The starting design is a nanobody set against a DUF2513 domain-containing protein from Bacillaceae. Residues are numbered sequentially along each chain, not by an antibody convention.

Target sequence: MKREMDLIKTILLYLEANARPDKWIRGLNVEGYTEDQVYYHIKLLTETRLIEGRDAGIDQYFMWYASTLTWEGHEFLESIRNEAVWNKIQEIVKDKGGSISMEVLKSLAIKVSESLFLS

Starting nanobody: QVQLVESGGGLVQAEGSLRLSCLVSGDTKGVISMGWYRQAPGKQREFVARILLGGGISYADSVRGRFTISKDNSKKTLYLQMGSLQPEDTAVYYCRLGMVGEYWGQGTQVTVSS

Structure prediction before any mutation:
Amino acid sequence: MKREMDLIKTILLYLEANARPDKWIRGLNVEGYTEDQVYYHIKLLTETRLIEGRDAGIDQYFMWYASTLTWEGHEFLESIRNEAVWNKIQEIVKDKGGSISMEVLKSLAIKVSESLFLS
Amino acid sequence: QVQLVESGGGLVQAEGSLRLSCLVSGDTKGVISMGWYRQAPGKQREFVARILLGGGISYADSVRGRFTISKDNSKKTLYLQMGSLQPEDTAVYYCRLGMVGEYWGQGTQVTVSS
Repeated sequence: MKREMDLIKTILLYLEANARPDKWIRGLNVEGYTEDQVYYHIKLLTETRLIEGRDAGIDQYFMWYASTLTWEGHEFLESIRNEAVWNKIQEIVKDKGGSISMEVLKSLAIKVSESLFLS
Repeated sequence: QVQLVESGGGLVQAEGSLRLSCLVSGDTKGVISMGWYRQAPGKQREFVARILLGGGISYADSVRGRFTISKDNSKKTLYLQMGSLQPEDTAVYYCRLGMVGEYWGQGTQVTVSS
């Protein structure tokens, strides 16, 4: 299943605005994406420590719940909220054909953000 | 609780234009995306266009370049401007909110005559 950068950003924005520590978000529908795409990206964001999430699959069903952003998630979101940073990240992801890990993307977002600030 | 009411459908000749509206009422907190879908007779409902919370817009290949999705937050209204309409665009058009739960409008009929 392909990593969708627009979906990543959208989920982070949604959780910033709507998440509560005492609630799990389940059954989130995002227009233009399948249920499995949304679950896969919640899994990805959880495994890379950008959000609090958990595997909620039963039997053969693939399902993930989301909660809040982590502090790393907030820092990443603040970096990519800047359009110049976001455009650069998407350019790099496009150029590499999606071979860049999320750990590299997290570090890159910070470095690009720092570069723009210091220049 | 949210409610969706589509309008602006009708009968139009090929190459014509229509503008669909979707009025959203109720509590819109928790909306992550807004979109348009359509269902032709005997076919499955298919994706047409959407807008994400962060502003990203996407279209189905079959309508790209001919349709434009937009929104007016002050009027709580989602729009679909449809141009260069063809008979194959004949369908019931539905708006949908991306959020937890199922929130669809009742649909508006678009009929394109040759």

The nanobody covers a helical face of the target and the loop beside it. Its Ile32, in CDR1, nestles among the target's Thr10, Tyr14, Leu28 and Val30. In CDR2, Leu52 rests against the target's Asp6, Thr10 and Tyr33, and Leu53 against Leu13 and Tyr14. CDR3 follows the target loop around Asn29, while the binder's Ser33, Tyr37, Arg50, Arg96 and Gly98 surround the target's Glu31. All structures and changes in binding described here are computed, not measured.

## Position 98 in CDR3

Gly98→Asn is predicted to destabilize binding. The glycine backbone hydrogen-bonds to the target's Glu31, whereas asparagine only grazes residues 29 to 31 of that loop. Other contacts rearrange, with both gains and losses. A side chain here probably disturbs the close backbone approach that glycine allows.

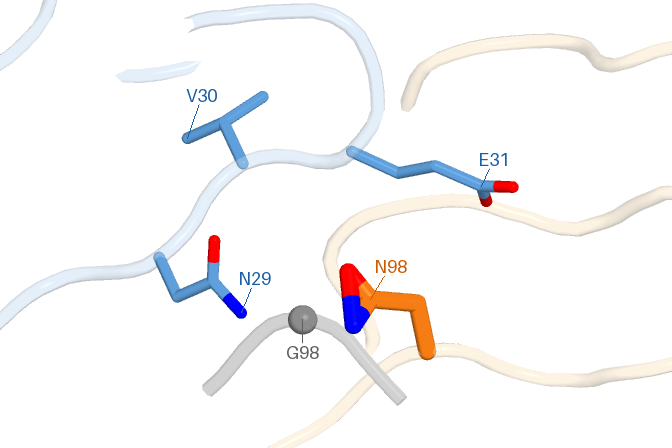
Gly98→Asn beside the target's Asn29, Val30 and Glu31, with the old residue in gray, the new in orange and the target in blue. Throughout, dashed lines are the polar contacts of just the one model drawn; the discussion ignores those that don't recur across predictions.

## Positions 53, 96 and 97

With Leu53→Val/Arg96→Lys/Leu97→Lys, predicted binding weakens. The shorter Val53 keeps the target's Leu13 but no longer reaches Tyr14. Lys96 forms a salt bridge with the target's Glu31 and loses Asn29, while position 97 stays marginal. Reduced hydrophobic cover on the helix is a plausible cost, but the three mutations cannot be separated.

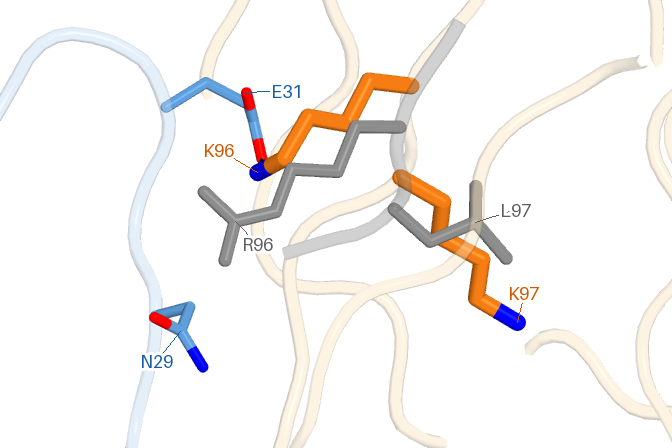
Arg96→Lys and Leu97→Lys, with the target's Asn29 and Glu31.

## Position 50 in CDR2

When Arg50→Lys is introduced, the modelled complex is about as tight as before. Lysine gives up arginine's hydrogen bond to the backbone of the target's Glu31, but still lies against Glu31 and Tyr33 and bonds to the latter. The binder's Arg96 gains a salt bridge to Glu31. Either long, cationic side chain appears to serve.

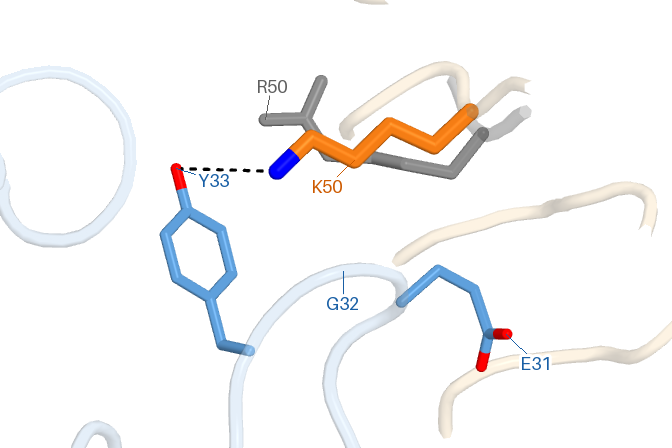
Arg50→Lys near the target's Glu31, Gly32 and Tyr33.

## Position 96 in CDR3

Relative to the best design so far, still the starting one, Arg96→Pro seems to leave predicted complex formation unaffected. Proline retains contact with the target's Glu31 and drops that with Asn29. Neither the positive charge nor the reach to Asn29 looks essential in this design.

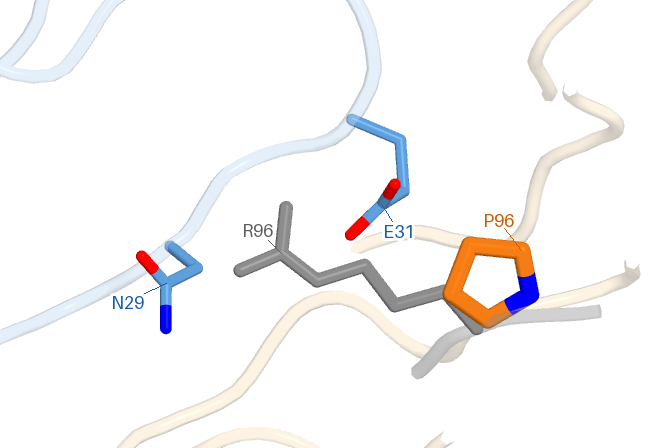
Arg96→Pro with the target's Asn29 and Glu31.

## Positions 34, 52 and 102

Met34→Gln/Leu52→Thr/Glu102→Ser is predicted to stabilize binding, and all three mutations are carried forward. Thr52 gives up leucine's contact with the target's Tyr33 but hydrogen-bonds to Asp6 and Thr10. The backbones of the binder's Gly54 and Gly56 now bond to Thr10 and Asp6, respectively, although CDR3 loses some contacts.

A small hydroxyl side chain suits this polar patch and may let CDR2 settle closer. Positions 34 and 102 hardly meet the target before or after, but their share of the gain is unknown.

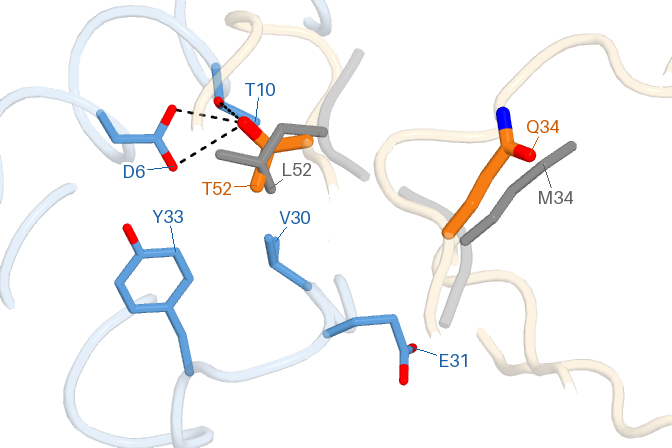
Leu52→Thr and Met34→Gln, with the target's Asp6, Thr10, Val30, Glu31 and Tyr33.

## Position 32 in CDR1

With Ile32→Met, predicted binding weakens sharply. Methionine meets the same target residues, Thr10, Tyr14, Leu28 and Val30, and the only loss is the binder's Thr52 packing against Thr10. The contacts hardly explain so large an effect. Compact, branched isoleucine may fit this hydrophobic niche better than a longer, flexible chain.

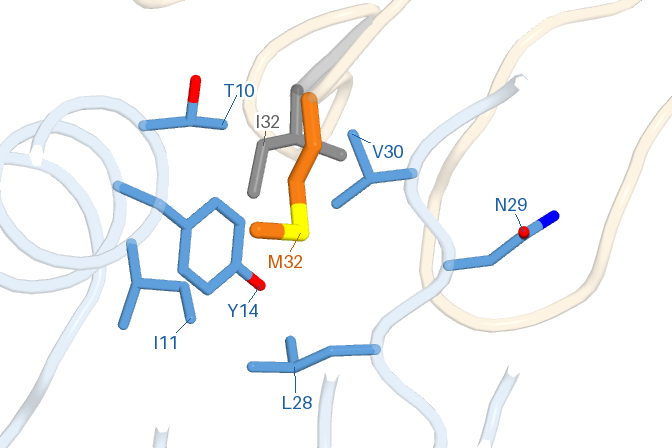
Ile32→Met among the target's Thr10, Ile11, Tyr14, Leu28, Asn29 and Val30.

## Position 34 in CDR1

When Gln34→Trp is introduced, the computed complex is essentially no tighter or weaker. Both residues merely brush the target's Glu31, and no other contact changes. The added bulk apparently finds no use at the interface, and glutamine stays.

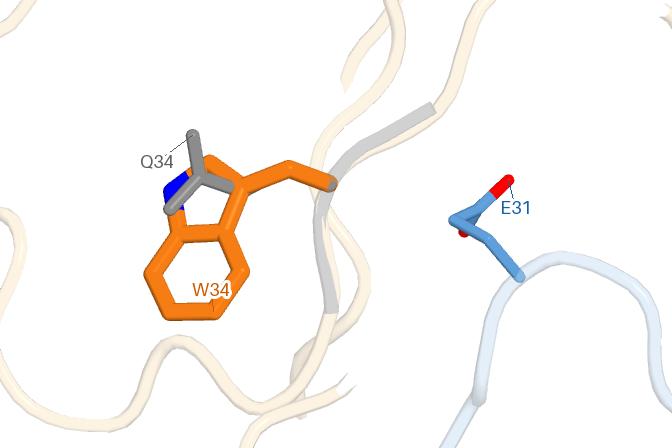
Gln34→Trp with the target's Glu31.

## Position 100 in CDR3

Relative to the best design so far, Val100→Gly seems to disfavor predicted complex formation. Valine lightly touches the target's Tyr14 and the stretch from Ile25 to Leu28, while glycine makes no lasting contact. The binder's Ser33 also loses its hold on Val30 and Glu31. Even a loosely placed side chain may help steady CDR3.

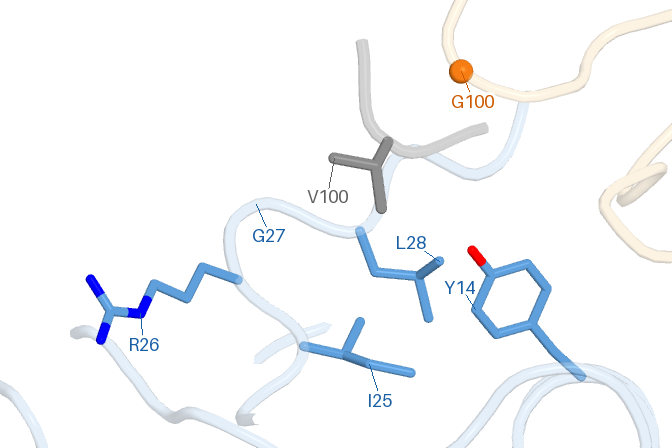
Val100→Gly near the target's Tyr14 and Ile25 to Leu28.

## Position 101 in CDR3

Gly101→Arg is predicted to be strongly destabilizing for binding. In the best design so far, this glycine forms a backbone-to-backbone hydrogen bond with the target's Gly27. Arginine keeps no stable contact, and the binder's Ser33 again parts from Val30 and Glu31. A large, charged residue probably cannot follow the same path along the target loop.

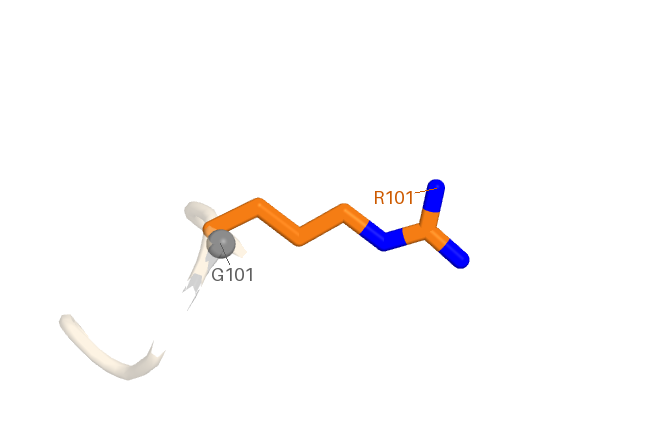
Gly101→Arg, with the earlier binder laid onto the new pose and no target residue near enough to draw.

## Aspartate at position 34

With Gln34→Asp, predicted binding falls steeply, and the mutant cannot be placed reliably on the target. Since methionine, glutamine and tryptophan are all accommodated, charge is a likelier cause than size. Position 34 usually faces a nanobody's core, where a carboxylate is costly, and the target's acidic Glu31 is also nearby.

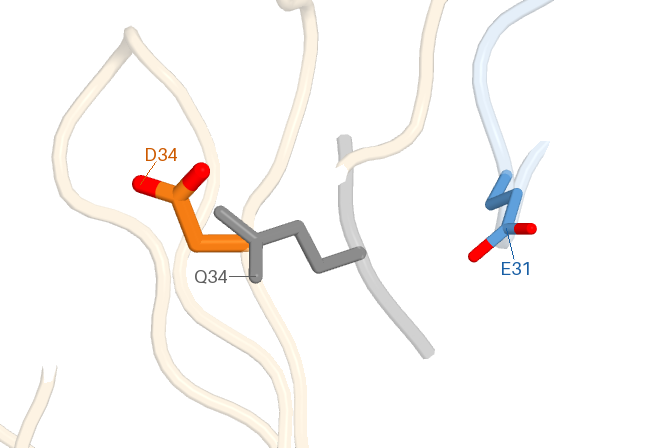
Gln34→Asp with the target's Glu31.

## Position 56 in CDR2

When Gly56→Arg is introduced, the complex is predicted to be far weaker, with no dependable binding arrangement. The glycine backbone hydrogen-bonds to the target's Asp6. Arginine might seem a natural partner for that acid, but the close approach probably leaves no room for it.

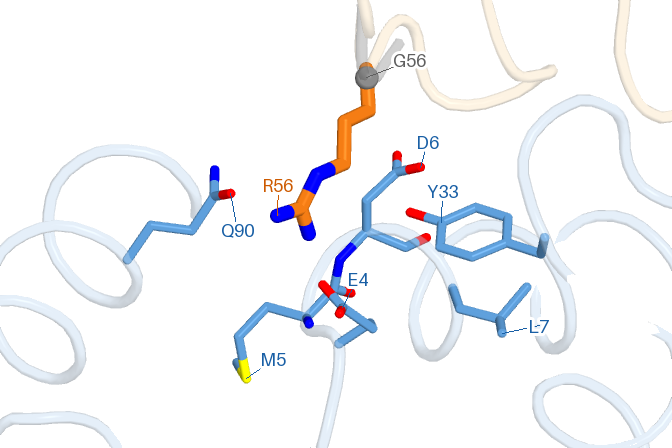
Gly56→Arg laid onto the earlier design's pose, near the target's Glu4 to Leu7, Tyr33 and Gln90.

## Positions 54, 100 and 101

Relative to the best design so far, Gly54→Ser/Val100→Gln/Gly101→Ser seems to make little difference to predicted complex formation. Ser54 adds hydrogen bonds to the target's Asp6 and Thr10, and Gln100 reaches Ile25 and bonds through its backbone to Asn29. Against this, Ser101 lacks the bond to the target's Gly27, and the binder's Ile32 loses Leu28. Gains and losses may cancel, and none of these mutations is adopted here.

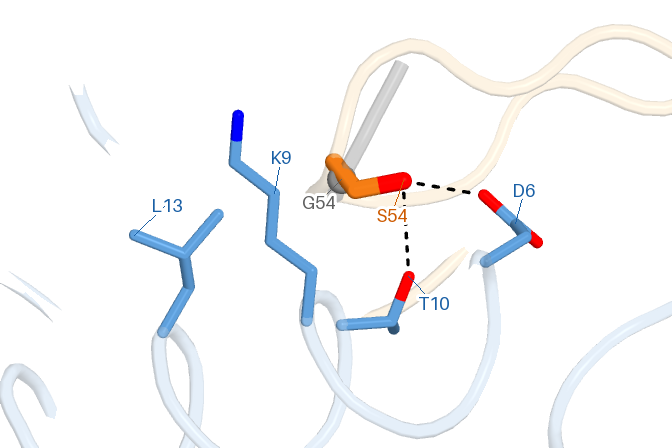
Gly54→Ser with the target's Asp6, Lys9, Thr10 and Leu13.

## Glutamine at position 100

Val100→Gln alone is predicted to stabilize binding and joins the best design so far. Where valine only skims the target loop, glutamine lies against Ile25 and hydrogen-bonds to the backbone of Arg26. Its length and neutral amide seem well matched to this exposed backbone, although the binder's Gly30 loses a bond to the target's Asn18. By inference, one or both serines in the previous mutant offset this benefit.

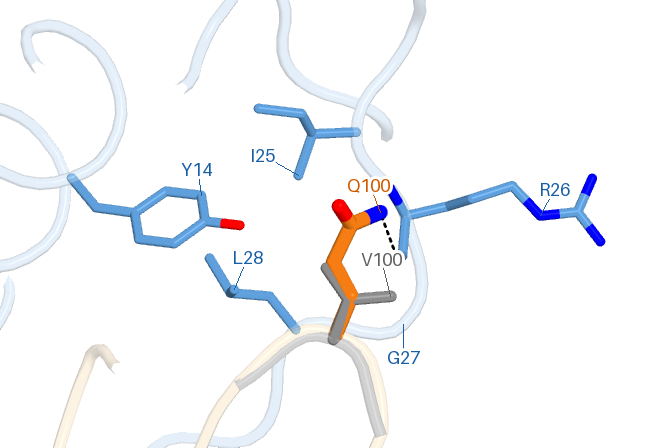
Val100→Gln beside the target's Tyr14 and Ile25 to Leu28.

## Position 97 in CDR3

With Leu97→Asn, predicted binding holds steady. Neither residue has more than a glancing contact with the target's Glu31, so exchanging a hydrophobic side chain for a polar one changes little at the interface.

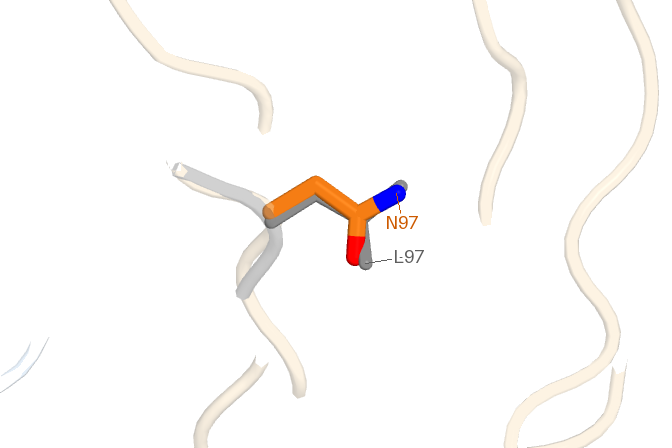
Leu97→Asn, with no target residue close enough to be shown.

## Lysine at position 100

When Gln100→Lys is introduced, the modelled complex is much weaker. The contacts with the target's Ile25 and Arg26 disappear, as does the bond from the binder's Gly98 to Glu31. Length alone is evidently not enough. Lysine lacks the amide, and its charge may be unwelcome near Arg26.

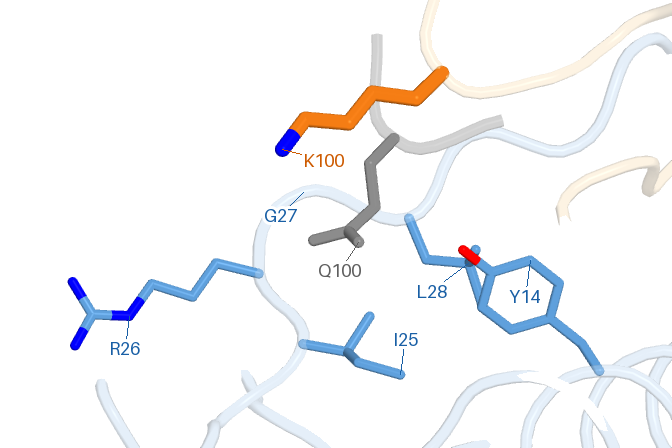
Gln100→Lys near the target's Tyr14 and Ile25 to Leu28.

## Position 35 in CDR1

Relative to the best design so far, Gly35→Ser seems to favor predicted complex formation, and the mutation is kept. Glycine scarcely meets the target's Glu31, whereas serine hydrogen-bonds to it. The binder's Ser33 trades its packing and its bond to the Glu31 backbone for a bond to the side chain, and Arg50 gains a salt bridge there. The small hydroxyl probably helps satisfy an enclosed carboxylate without crowding it.

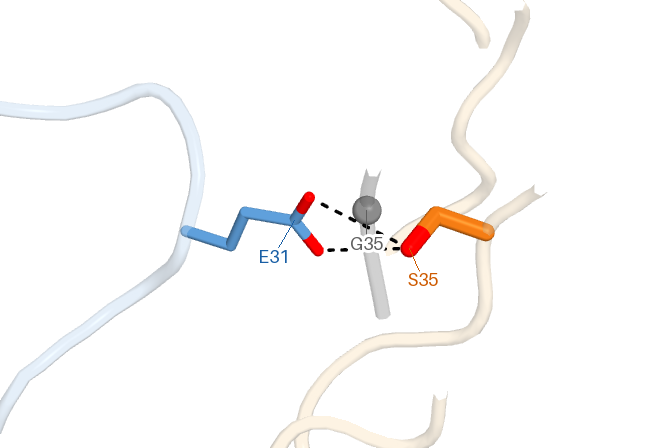
Gly35→Ser with the target's Glu31.

## Threonine at position 30

Gly30→Thr is predicted to be neutral for binding. Like glycine, threonine sits at the fringe of the target's Tyr14 and Asn18. The binder's Tyr37 loses its packing against Glu31, at no apparent cost.

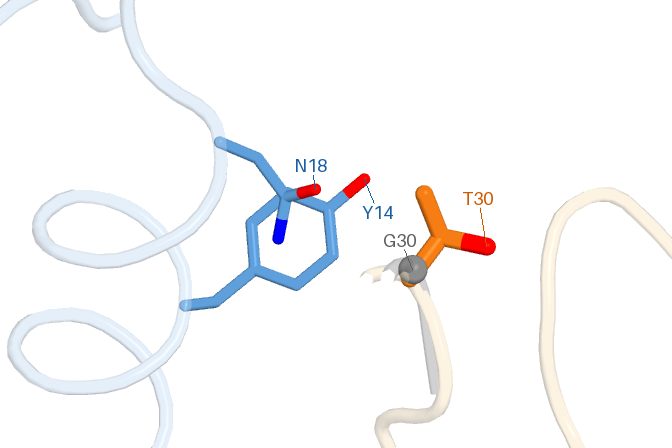
Gly30→Thr near the target's Tyr14 and Asn18.

## Arginine at position 30

With Gly30→Arg, predicted binding is about the same. Arginine also only grazes the target's Tyr14 and Asn18, while the binder's Arg96 loses its packing against Glu31. This glycine probably lies at an open edge, with room for a side chain but little to gain from one.

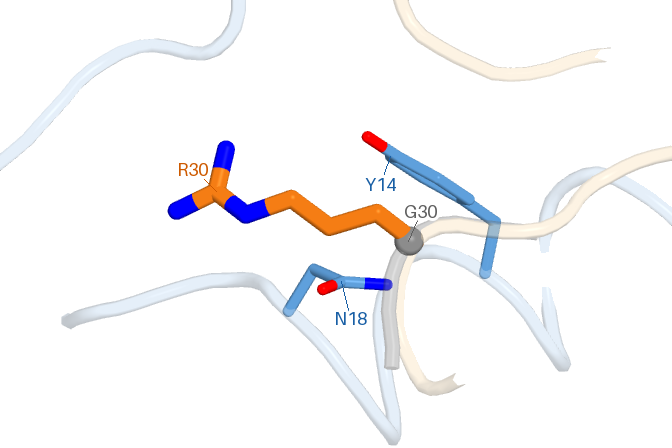
Gly30→Arg near the target's Tyr14 and Asn18.

## What the target asks of a binder

The best design overall carries Met34→Gln/Gly35→Ser/Leu52→Thr/Val100→Gln/Glu102→Ser. It is predicted to bind far better than the starting design, with a confidently modelled interface.

Final nanobody: QVQLVESGGGLVQAEGSLRLSCLVSGDTKGVISQSWYRQAPGKQREFVARITLGGGISYADSVRGRFTISKDNSKKTLYLQMGSLQPEDTAVYYCRLGMQGSYWGQGTQVTVSS

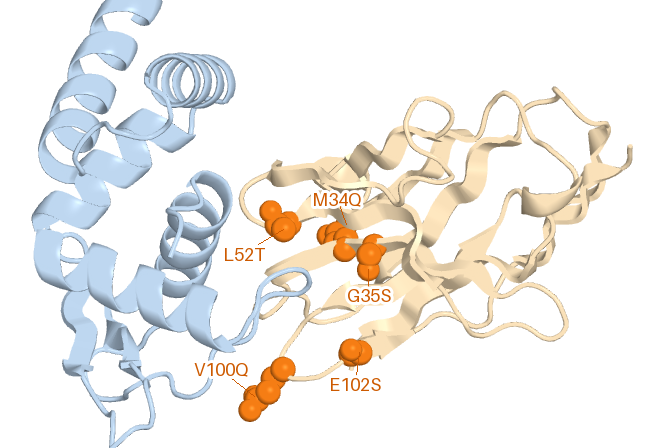
The final complex, with the target in pale blue, the binder in pale orange and the mutated side chains as orange spheres.

The predictions favor surrounding the target's Glu31 with hydrogen-bond donors and positive charge, supplied by the binder's Ser33, Ser35, Tyr37, Arg50 and Arg96. In the starting design, lysine can stand in at 50 and proline at 96. The hydrophobic patch around the target's Tyr14 appears best served by isoleucine at 32, with Leu53 alongside. The target's Asp6 and Thr10 suit a small hydroxyl residue at 52 and close contact with the CDR2 backbone. At binder position 100, neutral glutamine is preferred to valine, glycine or lysine.

The predictions disfavor methionine at 32, aspartate at 34, and bulky replacements for the glycines at 56, 98 and 101, whose backbones approach the target closely. Positions 30 and 97 appear more forgiving, but offer no predicted gain with the residues tried singly.